# Editing a minibinder against a DUF4031 protein

A tryptophan flanked by a leucine and an arginine was the most distinctive residue of this site, offering a broad aromatic ring next to a positive charge. It belonged to the target, a DUF4031 domain-containing protein from Pseudomonadota, which was paired with an 84-residue minibinder.

Target sequence: MAVYVDSEEILWRGKLWCHLAADTLDELHSFASRLGLRKSWFQSKGYPHYDVTVSVRERALRMGAIDADRETIVGRCKQLKMELRQQVLRQQVLALA

Starting binder: NEHRSRLPFRVNEDYEFELIFIDGRLSVRQLTRDRPLDVTLELDGDVITVTVEGRTKTVSADDDPSTVKDNIADAIEAIVRELQ

Backbone model:
Amino acid sequence: MAVYVDSEEILWRGKLWCHLAADTLDELHSFASRLGLRKSWFQSKGYPHYDVTVSVRERALRMGAIDADRETIVGRCKQLKMELRQQVLRQQVLALA
Amino acid sequence: NEHRSRLPFRVNEDYEFELIFIDGRLSVRQLTRDRPLDVTLELDGDVITVTVEGRTKTVSADDDPSTVKDNIADAIEAIVRELQ
Repeated sequence: MAVYVDSEEILWRGKLWCHLAADTLDELHSFASRLGLRKSWFQSKGYPHYDVTVSVRERALRMGAIDADRETIVGRCKQLKMELRQQVLRQQVLALA
Repeated sequence: NEHRSRLPFRVNEDYEFELIFIDGRLSVRQLTRDRPLDVTLELDGDVITVTVEGRTKTVSADDDPSTVKDNIADAIEAIVRELQ
């Protein structure tokens, strides 16, 4: 299982920002925690991911994240979105019990 | 570097926008052609003023781009609901 970071940089307020994704939500959150990211920074409204600065991207690569292109990141985010939908459905079923 | 940074977002089923991030400037472009909405953004220091059809809300610019985008989208949605 793997964690991915891209180089799609957004310049905002003096910082360059990239995307962090993974094969599964558990891997993403665990890796993000090891990077020192807060779980509240997790973006779940659109495609699931974390935003990271370029310096954090460099640390992620040293910790074993895979440098990935845009297509790979988008594909993983789509898989994460499906996983989020399954978690929501499971929680709705449990709430009905 | 010189290439425009863009983040699309939707406000309910009727409106789609593109937020454009350039350090020192922030703007929005509506992607839905048939239902124009008068939306402007003004960045001053750490404050973004969101104006929709003459009504305003403010959001903080002091955050990551996805959070700023989501807060702008929420502000636009809130004003749209007030107009309905």

Nothing was tested at the bench; all structures and effects on binding were computed. Each step edited the baseline, meaning the best design up to that point, and was compared with it. Edited residues always belonged to the binder.

## Step 1: D74N

D74N left the ranking about where it was and was not kept. It removed a negative charge from the first helix, but neither this variant nor the start could be placed reliably on the target, so there were no contacts to interpret.

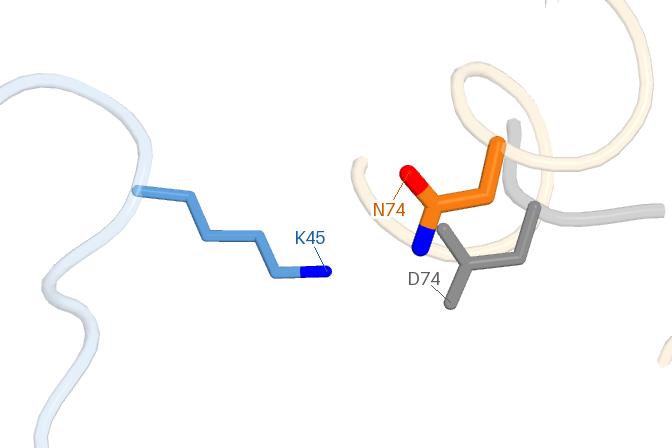
D74N near target K45, with the old side chain in gray, the new one in orange and the target in blue. Each close-up shows one of several predicted models, with close polar atoms joined by dashes; the description keeps to bonds found in a majority of the models.

## Step 2: D23F, D64K and S66Y

The loop edits D23F and D64K, with S66Y in the first helix, ranked lower. They removed two acids and added a lysine and two aromatic rings. With the binding geometry still uncertain, the loss had no clear structural explanation.

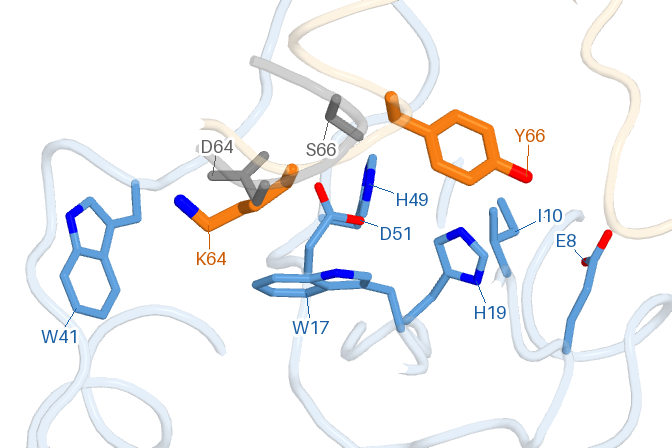
D64K and S66Y with target residues including W17, W41, H49 and D51.

## Step 3: F21E

The predicted effect of F21E was negative. A charge replaced a hydrophobic ring on the second strand, perhaps costing useful nonpolar surface, although neither design docked convincingly. The start remained the baseline.

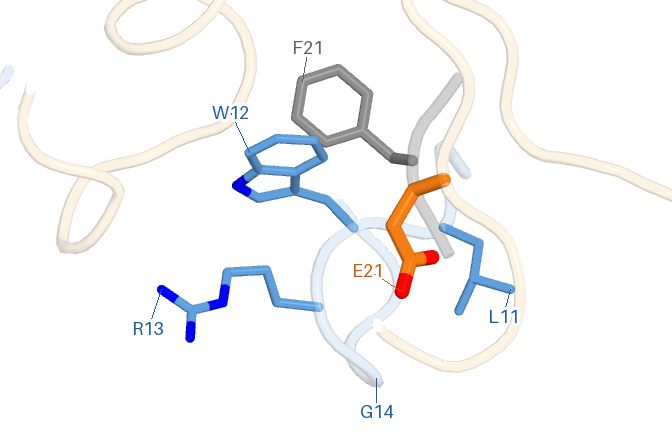
F21E near target L11, W12 and R13, with the old binder laid onto the new pose.

## Step 4: E2P

E2P ranked higher and became the baseline. The binder now took up a well-defined position, yet P2, in the N-terminal loop, made no lasting contact with the target. The benefit may have been indirect, arising from a stiffer backbone or the removal of a charge.

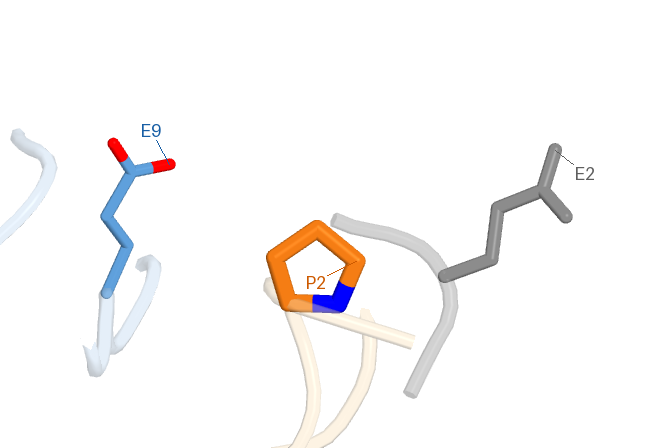
E2P near target E9, with the old binder superimposed on the new pose.

## Step 5: F21Y, P65L and D70E

Together, F21Y, P65L and D70E were expected to reduce affinity, and they were dropped. F21 had rested against target I10 and W12, whereas Y21 met L11 and W12. In the helix, L65 kept the proline's partners, target I10, W12 and W17, and E70 still lay against target K45.

However, the whole binder shifted. Its R6 and L7 gained contacts, while L26 and I48 left target W12 and A61 left target R13. Poorer enclosure of the tryptophan was a plausible cost, though no single edit could be blamed.

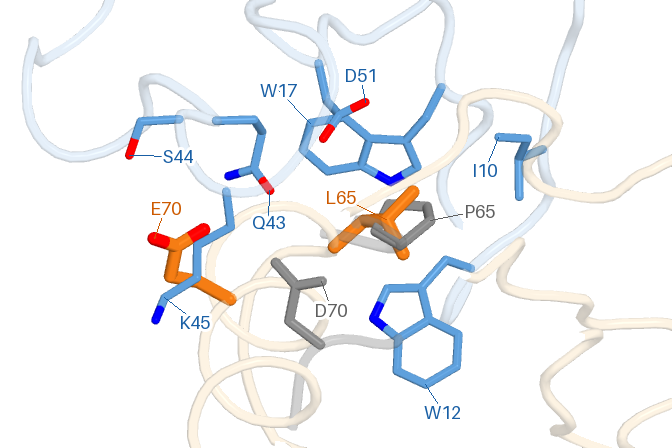
P65L and D70E with target residues including I10, W12, W17 and K45.

## Step 6: N71R

N71R, in the first helix, ranked far lower and was set aside. The asparagine had no consistent target partner, and with arginine the complex could no longer be modelled reliably. The contacts did not explain so large a loss.

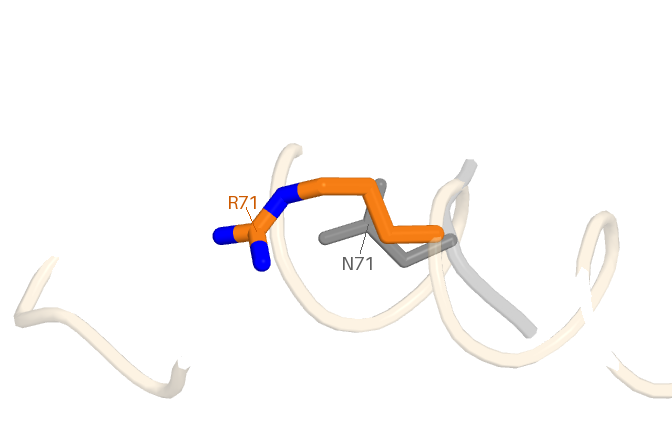
N71R, with no target residue close enough to be drawn.

## Step 7: R4E, D64P and N71R

The combination of R4E, D64P and N71R was expected to enhance affinity greatly, and all three were carried forward. Loop residue D64 had touched target W17 and hydrogen-bonded to Q43, but its charge sat close to the acidic target D51. P64 lay against target W17, W41 and D51, probably relieving repulsion while offering the tryptophans a nonpolar ring.

R71 now hydrogen-bonded to the backbone of target S40, and E4 gave up the arginine's faint contacts with target E8 and E9. Binder D63 and T67 gained hydrogen bonds to target W41, although some packing on I10 and W12 was lost. Since N71R alone had hurt, the gain evidently needed at least one of its companions, but neither was isolated.

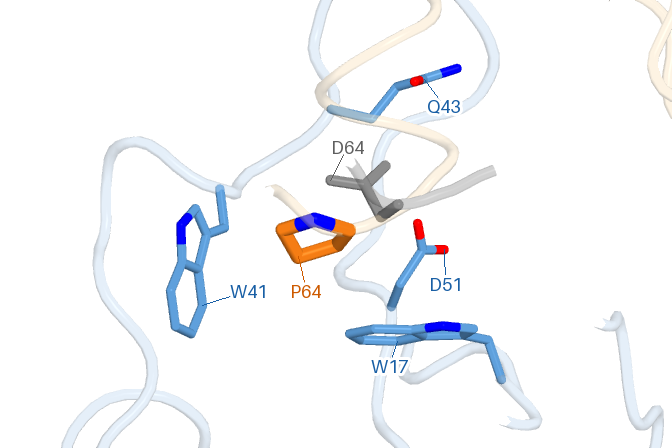
D64P among target W17, W41, Q43 and D51.

## Step 8: K69R

K69R had an essentially neutral predicted effect, so the baseline stood. This helix lysine had no stable target contact. Arginine preserved the charge and only grazed target G46 and H49, apparently too lightly to matter.

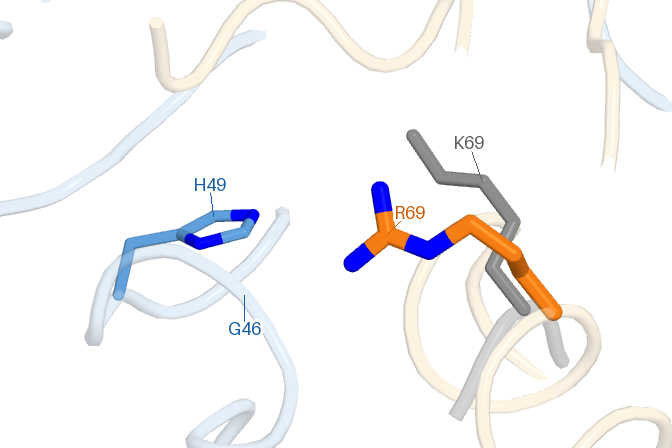
K69R beside target G46 and H49.

## Step 9: H3N

With H3N the design ranked about the same, and histidine stayed. In the N-terminal loop, H3 had hydrogen-bonded to target E8 and target R70, while N3 merely brushed target E9 and I10. Hydrogen bonds near a chain end may be worth little because water competes for them.

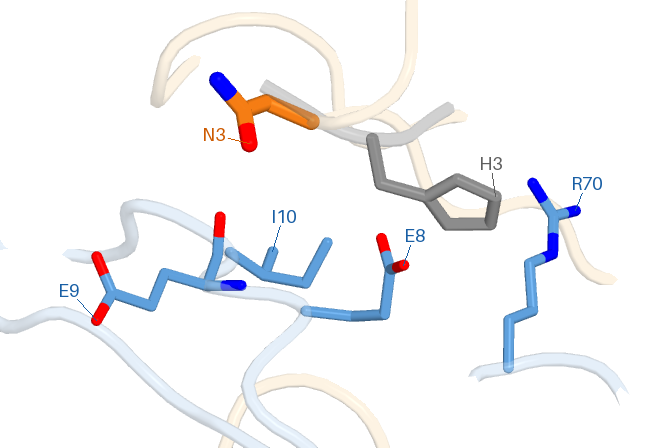
H3N with target E8, E9, I10 and R70.

## Step 10: F21E, D46Y and P65H

F21E, D46Y and P65H had a strongly negative predicted effect and were discarded. E21 only skimmed target I10, L11 and W12, where phenylalanine had packed against two of them. The loop edit D46Y exchanged a salt bridge with target R13 for a glancing contact. H65 retained the proline's neighbours and added target I10, but binder A61 lost its backbone hydrogen bond to target W12. Lost packing and lost charge pairing could both have contributed.

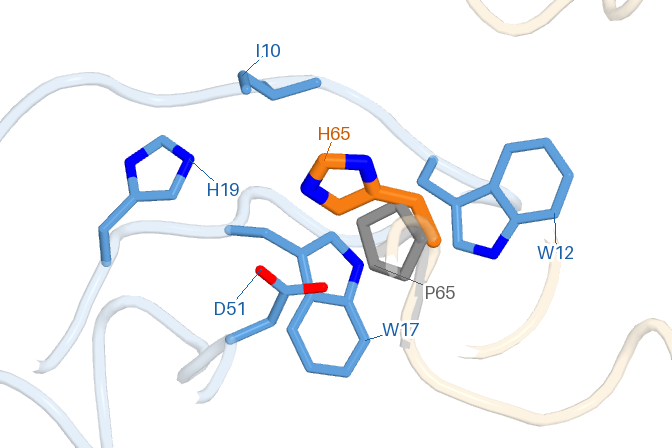
P65H among target I10, W12, W17, H19 and D51.

## Step 11: L7F, L26K and A73F

The variant carrying L7F, L26K and A73F ranked lower and was not retained. L7 on the first strand and A73 in the helix had both leaned on target K45, and neither phenylalanine held that contact. K26, on the third strand, still met target W12 but brought a charge to a hydrophobic patch. Binder A61 also lost its hydrogen bond to target W12, and T67 and D70 lost some packing, suggesting a wider disturbance.

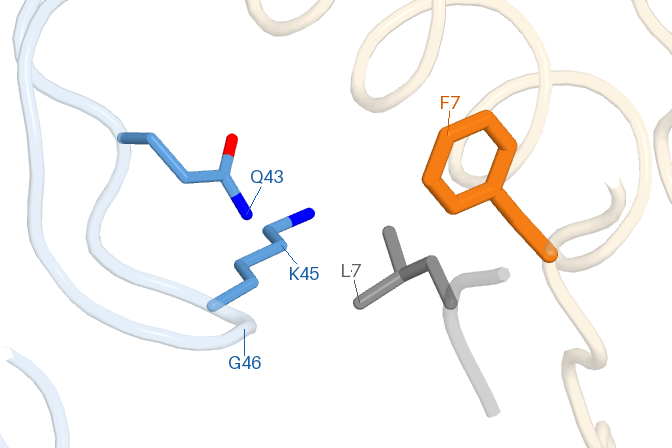
L7F near target Q43, K45 and G46.

## Step 12: D70S

D70S was expected to leave affinity roughly unchanged and was not adopted. D70 had lain against target Q43 and K45 and hydrogen-bonded to the backbone of S44. The smaller serine scarcely reached Q43 and K45, implying that the aspartate's contacts were dispensable.

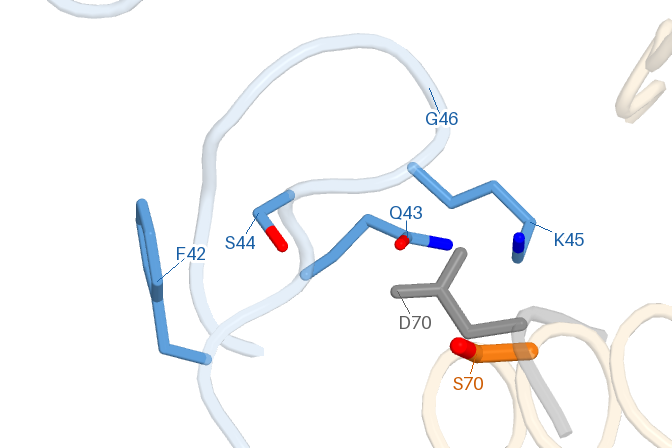
D70S beside the target segment from F42 to G46.

## Step 13: G45Y, A61Y and D70Q

For G45Y, A61Y and D70Q the predicted effect was negative, and the baseline held. Binder G45 had made a backbone hydrogen bond to target R13, which Y45 lost. Y61 lay against target W12 and R13 but lacked the alanine's backbone bonds to both. Q70 bonded to the backbone of target S44 and K45, while binder D63 lost its bond to target W41. The bulky tyrosines may have kept their loops from approaching closely.

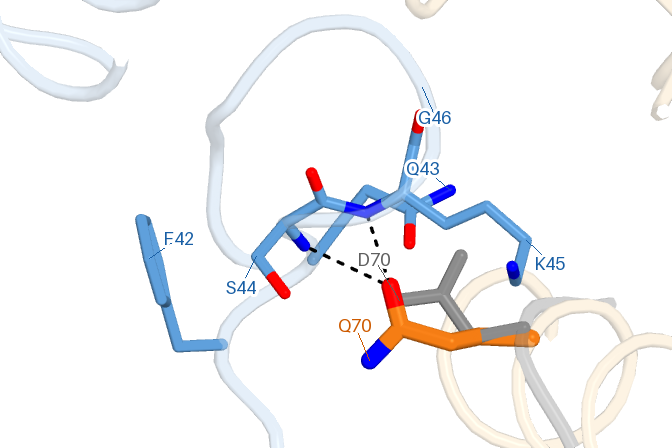
D70Q with target residues including Q43, S44 and K45.

## Step 14: S66F

S66F was expected to reduce affinity sharply, so serine was retained. Its hydroxyl had hydrogen-bonded to target H49 and D51. Phenylalanine kept the backbone bond to D51 and pressed against target I10, Q43, H49 and D51, but could not replace the hydroxyl's bonds. Binder T67 switched its hydrogen bond from target W41 to Q43, and binder L7 and A61 each lost a contact. This polar spot appeared to need a small hydrogen-bonding group.

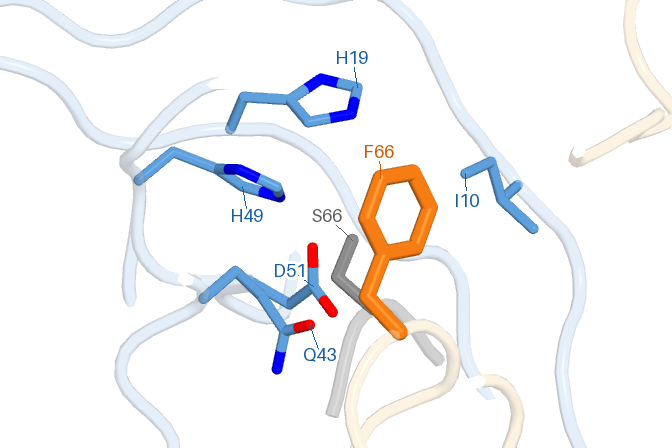
S66F among target I10, H19, Q43, H49 and D51.

## Step 15: F21I and D63Q

Pairing F21I with D63Q gave a design that ranked higher and became the baseline. I21 stayed on target W12 but released I10, which binder S5 picked up. Q63 preserved the loop's backbone hydrogen bond to target W12 while losing the aspartate's bond to W41. Isoleucine suits a strand and glutamine removed a charge, so either might have helped; the contacts alone did not account for the gain.

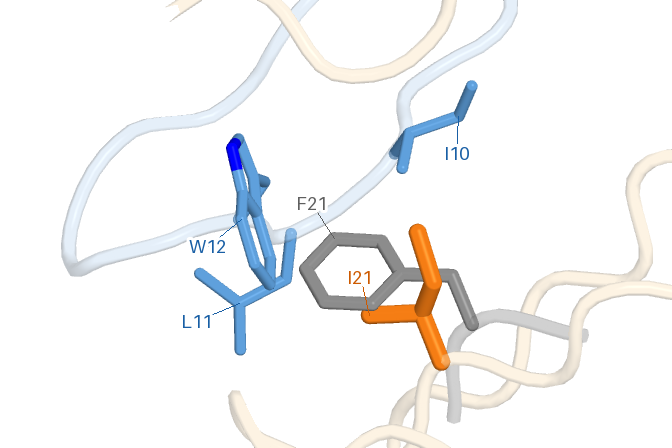
F21I near target I10, L11 and W12, with the old binder overlaid on the new pose.

## Step 16: L7V

L7V made little difference to the ranking and was not kept. In this baseline, leucine only just reached target I10, and valine had no persistent partner. Binder R71 regained a hydrogen bond to the backbone of target S40, without evident benefit.

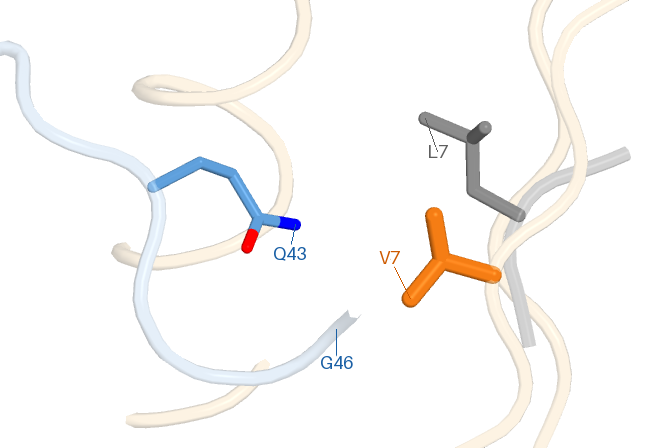
L7V with target Q43 and G46, the old binder laid onto the new pose.

## Step 17: L26V

The predicted effect of L26V was positive, and it was kept. Both side chains rested on target W12, but with the shorter valine, binder I48 reached that tryptophan too. Valine favors strands and may have allowed a closer fit. The bond from R71 to target S40 also appeared, though it had accompanied no gain with L7V.

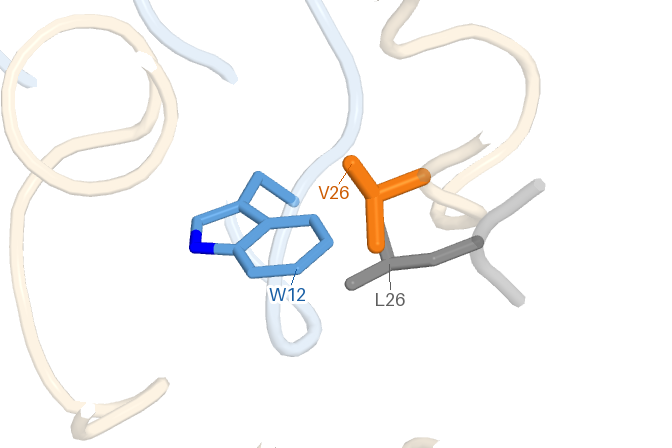
L26V against target W12.

## The best design

The best design carried E2P, R4E, F21I, L26V, D63Q, D64P and N71R. It ranked far higher than the start, and its interface was predicted with confidence.

Final binder: NPHESRLPFRVNEDYEFELIIIDGRVSVRQLTRDRPLDVTLELDGDVITVTVEGRTKTVSADQPPSTVKDRIADAIEAIVRELQ

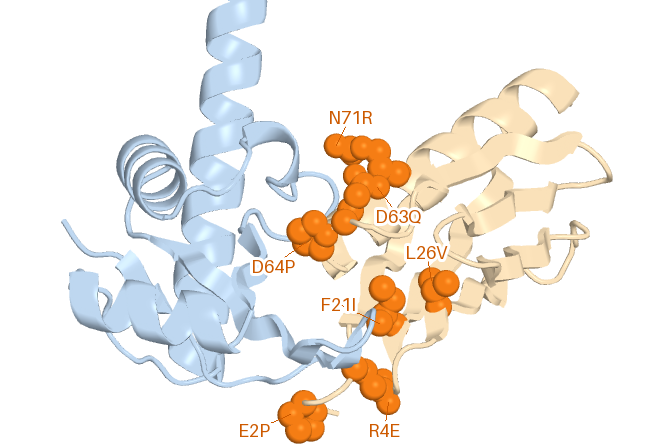
The final complex, with the target in pale blue, the binder in pale orange and side chains that differ from the start as orange spheres.

## What this target wanted from a binder

The predictions favored compact hydrophobic side chains around target W12, supplied by binder I21, V26, I48, P65 and V68. Backbone hydrogen bonds from binder G24, G45, A61 and Q63 held the target stretch from L11 to R13, and the acidic D46 paired with target R13.

Near target D51, the preferred design had an uncharged proline at binder position 64 and a small, hydrogen-bonding serine at 66, the interface side chain best supported by a single edit. Farther along the helix, T67 and R71 bonded to the target backbone, while D74 and E77 formed salt bridges with target K45. Proline was favored at binder position 2, and positions 3, 7, 69 and 70 tolerated modest edits.

The predictions disfavored an acid at binder position 21, an aromatic ring at 66, and N71R on its own. Combined edits also argued, less directly, against a charge at 26, replacing P65, and adding bulk to the loops beside target W12 and R13 or to the positions flanking target K45.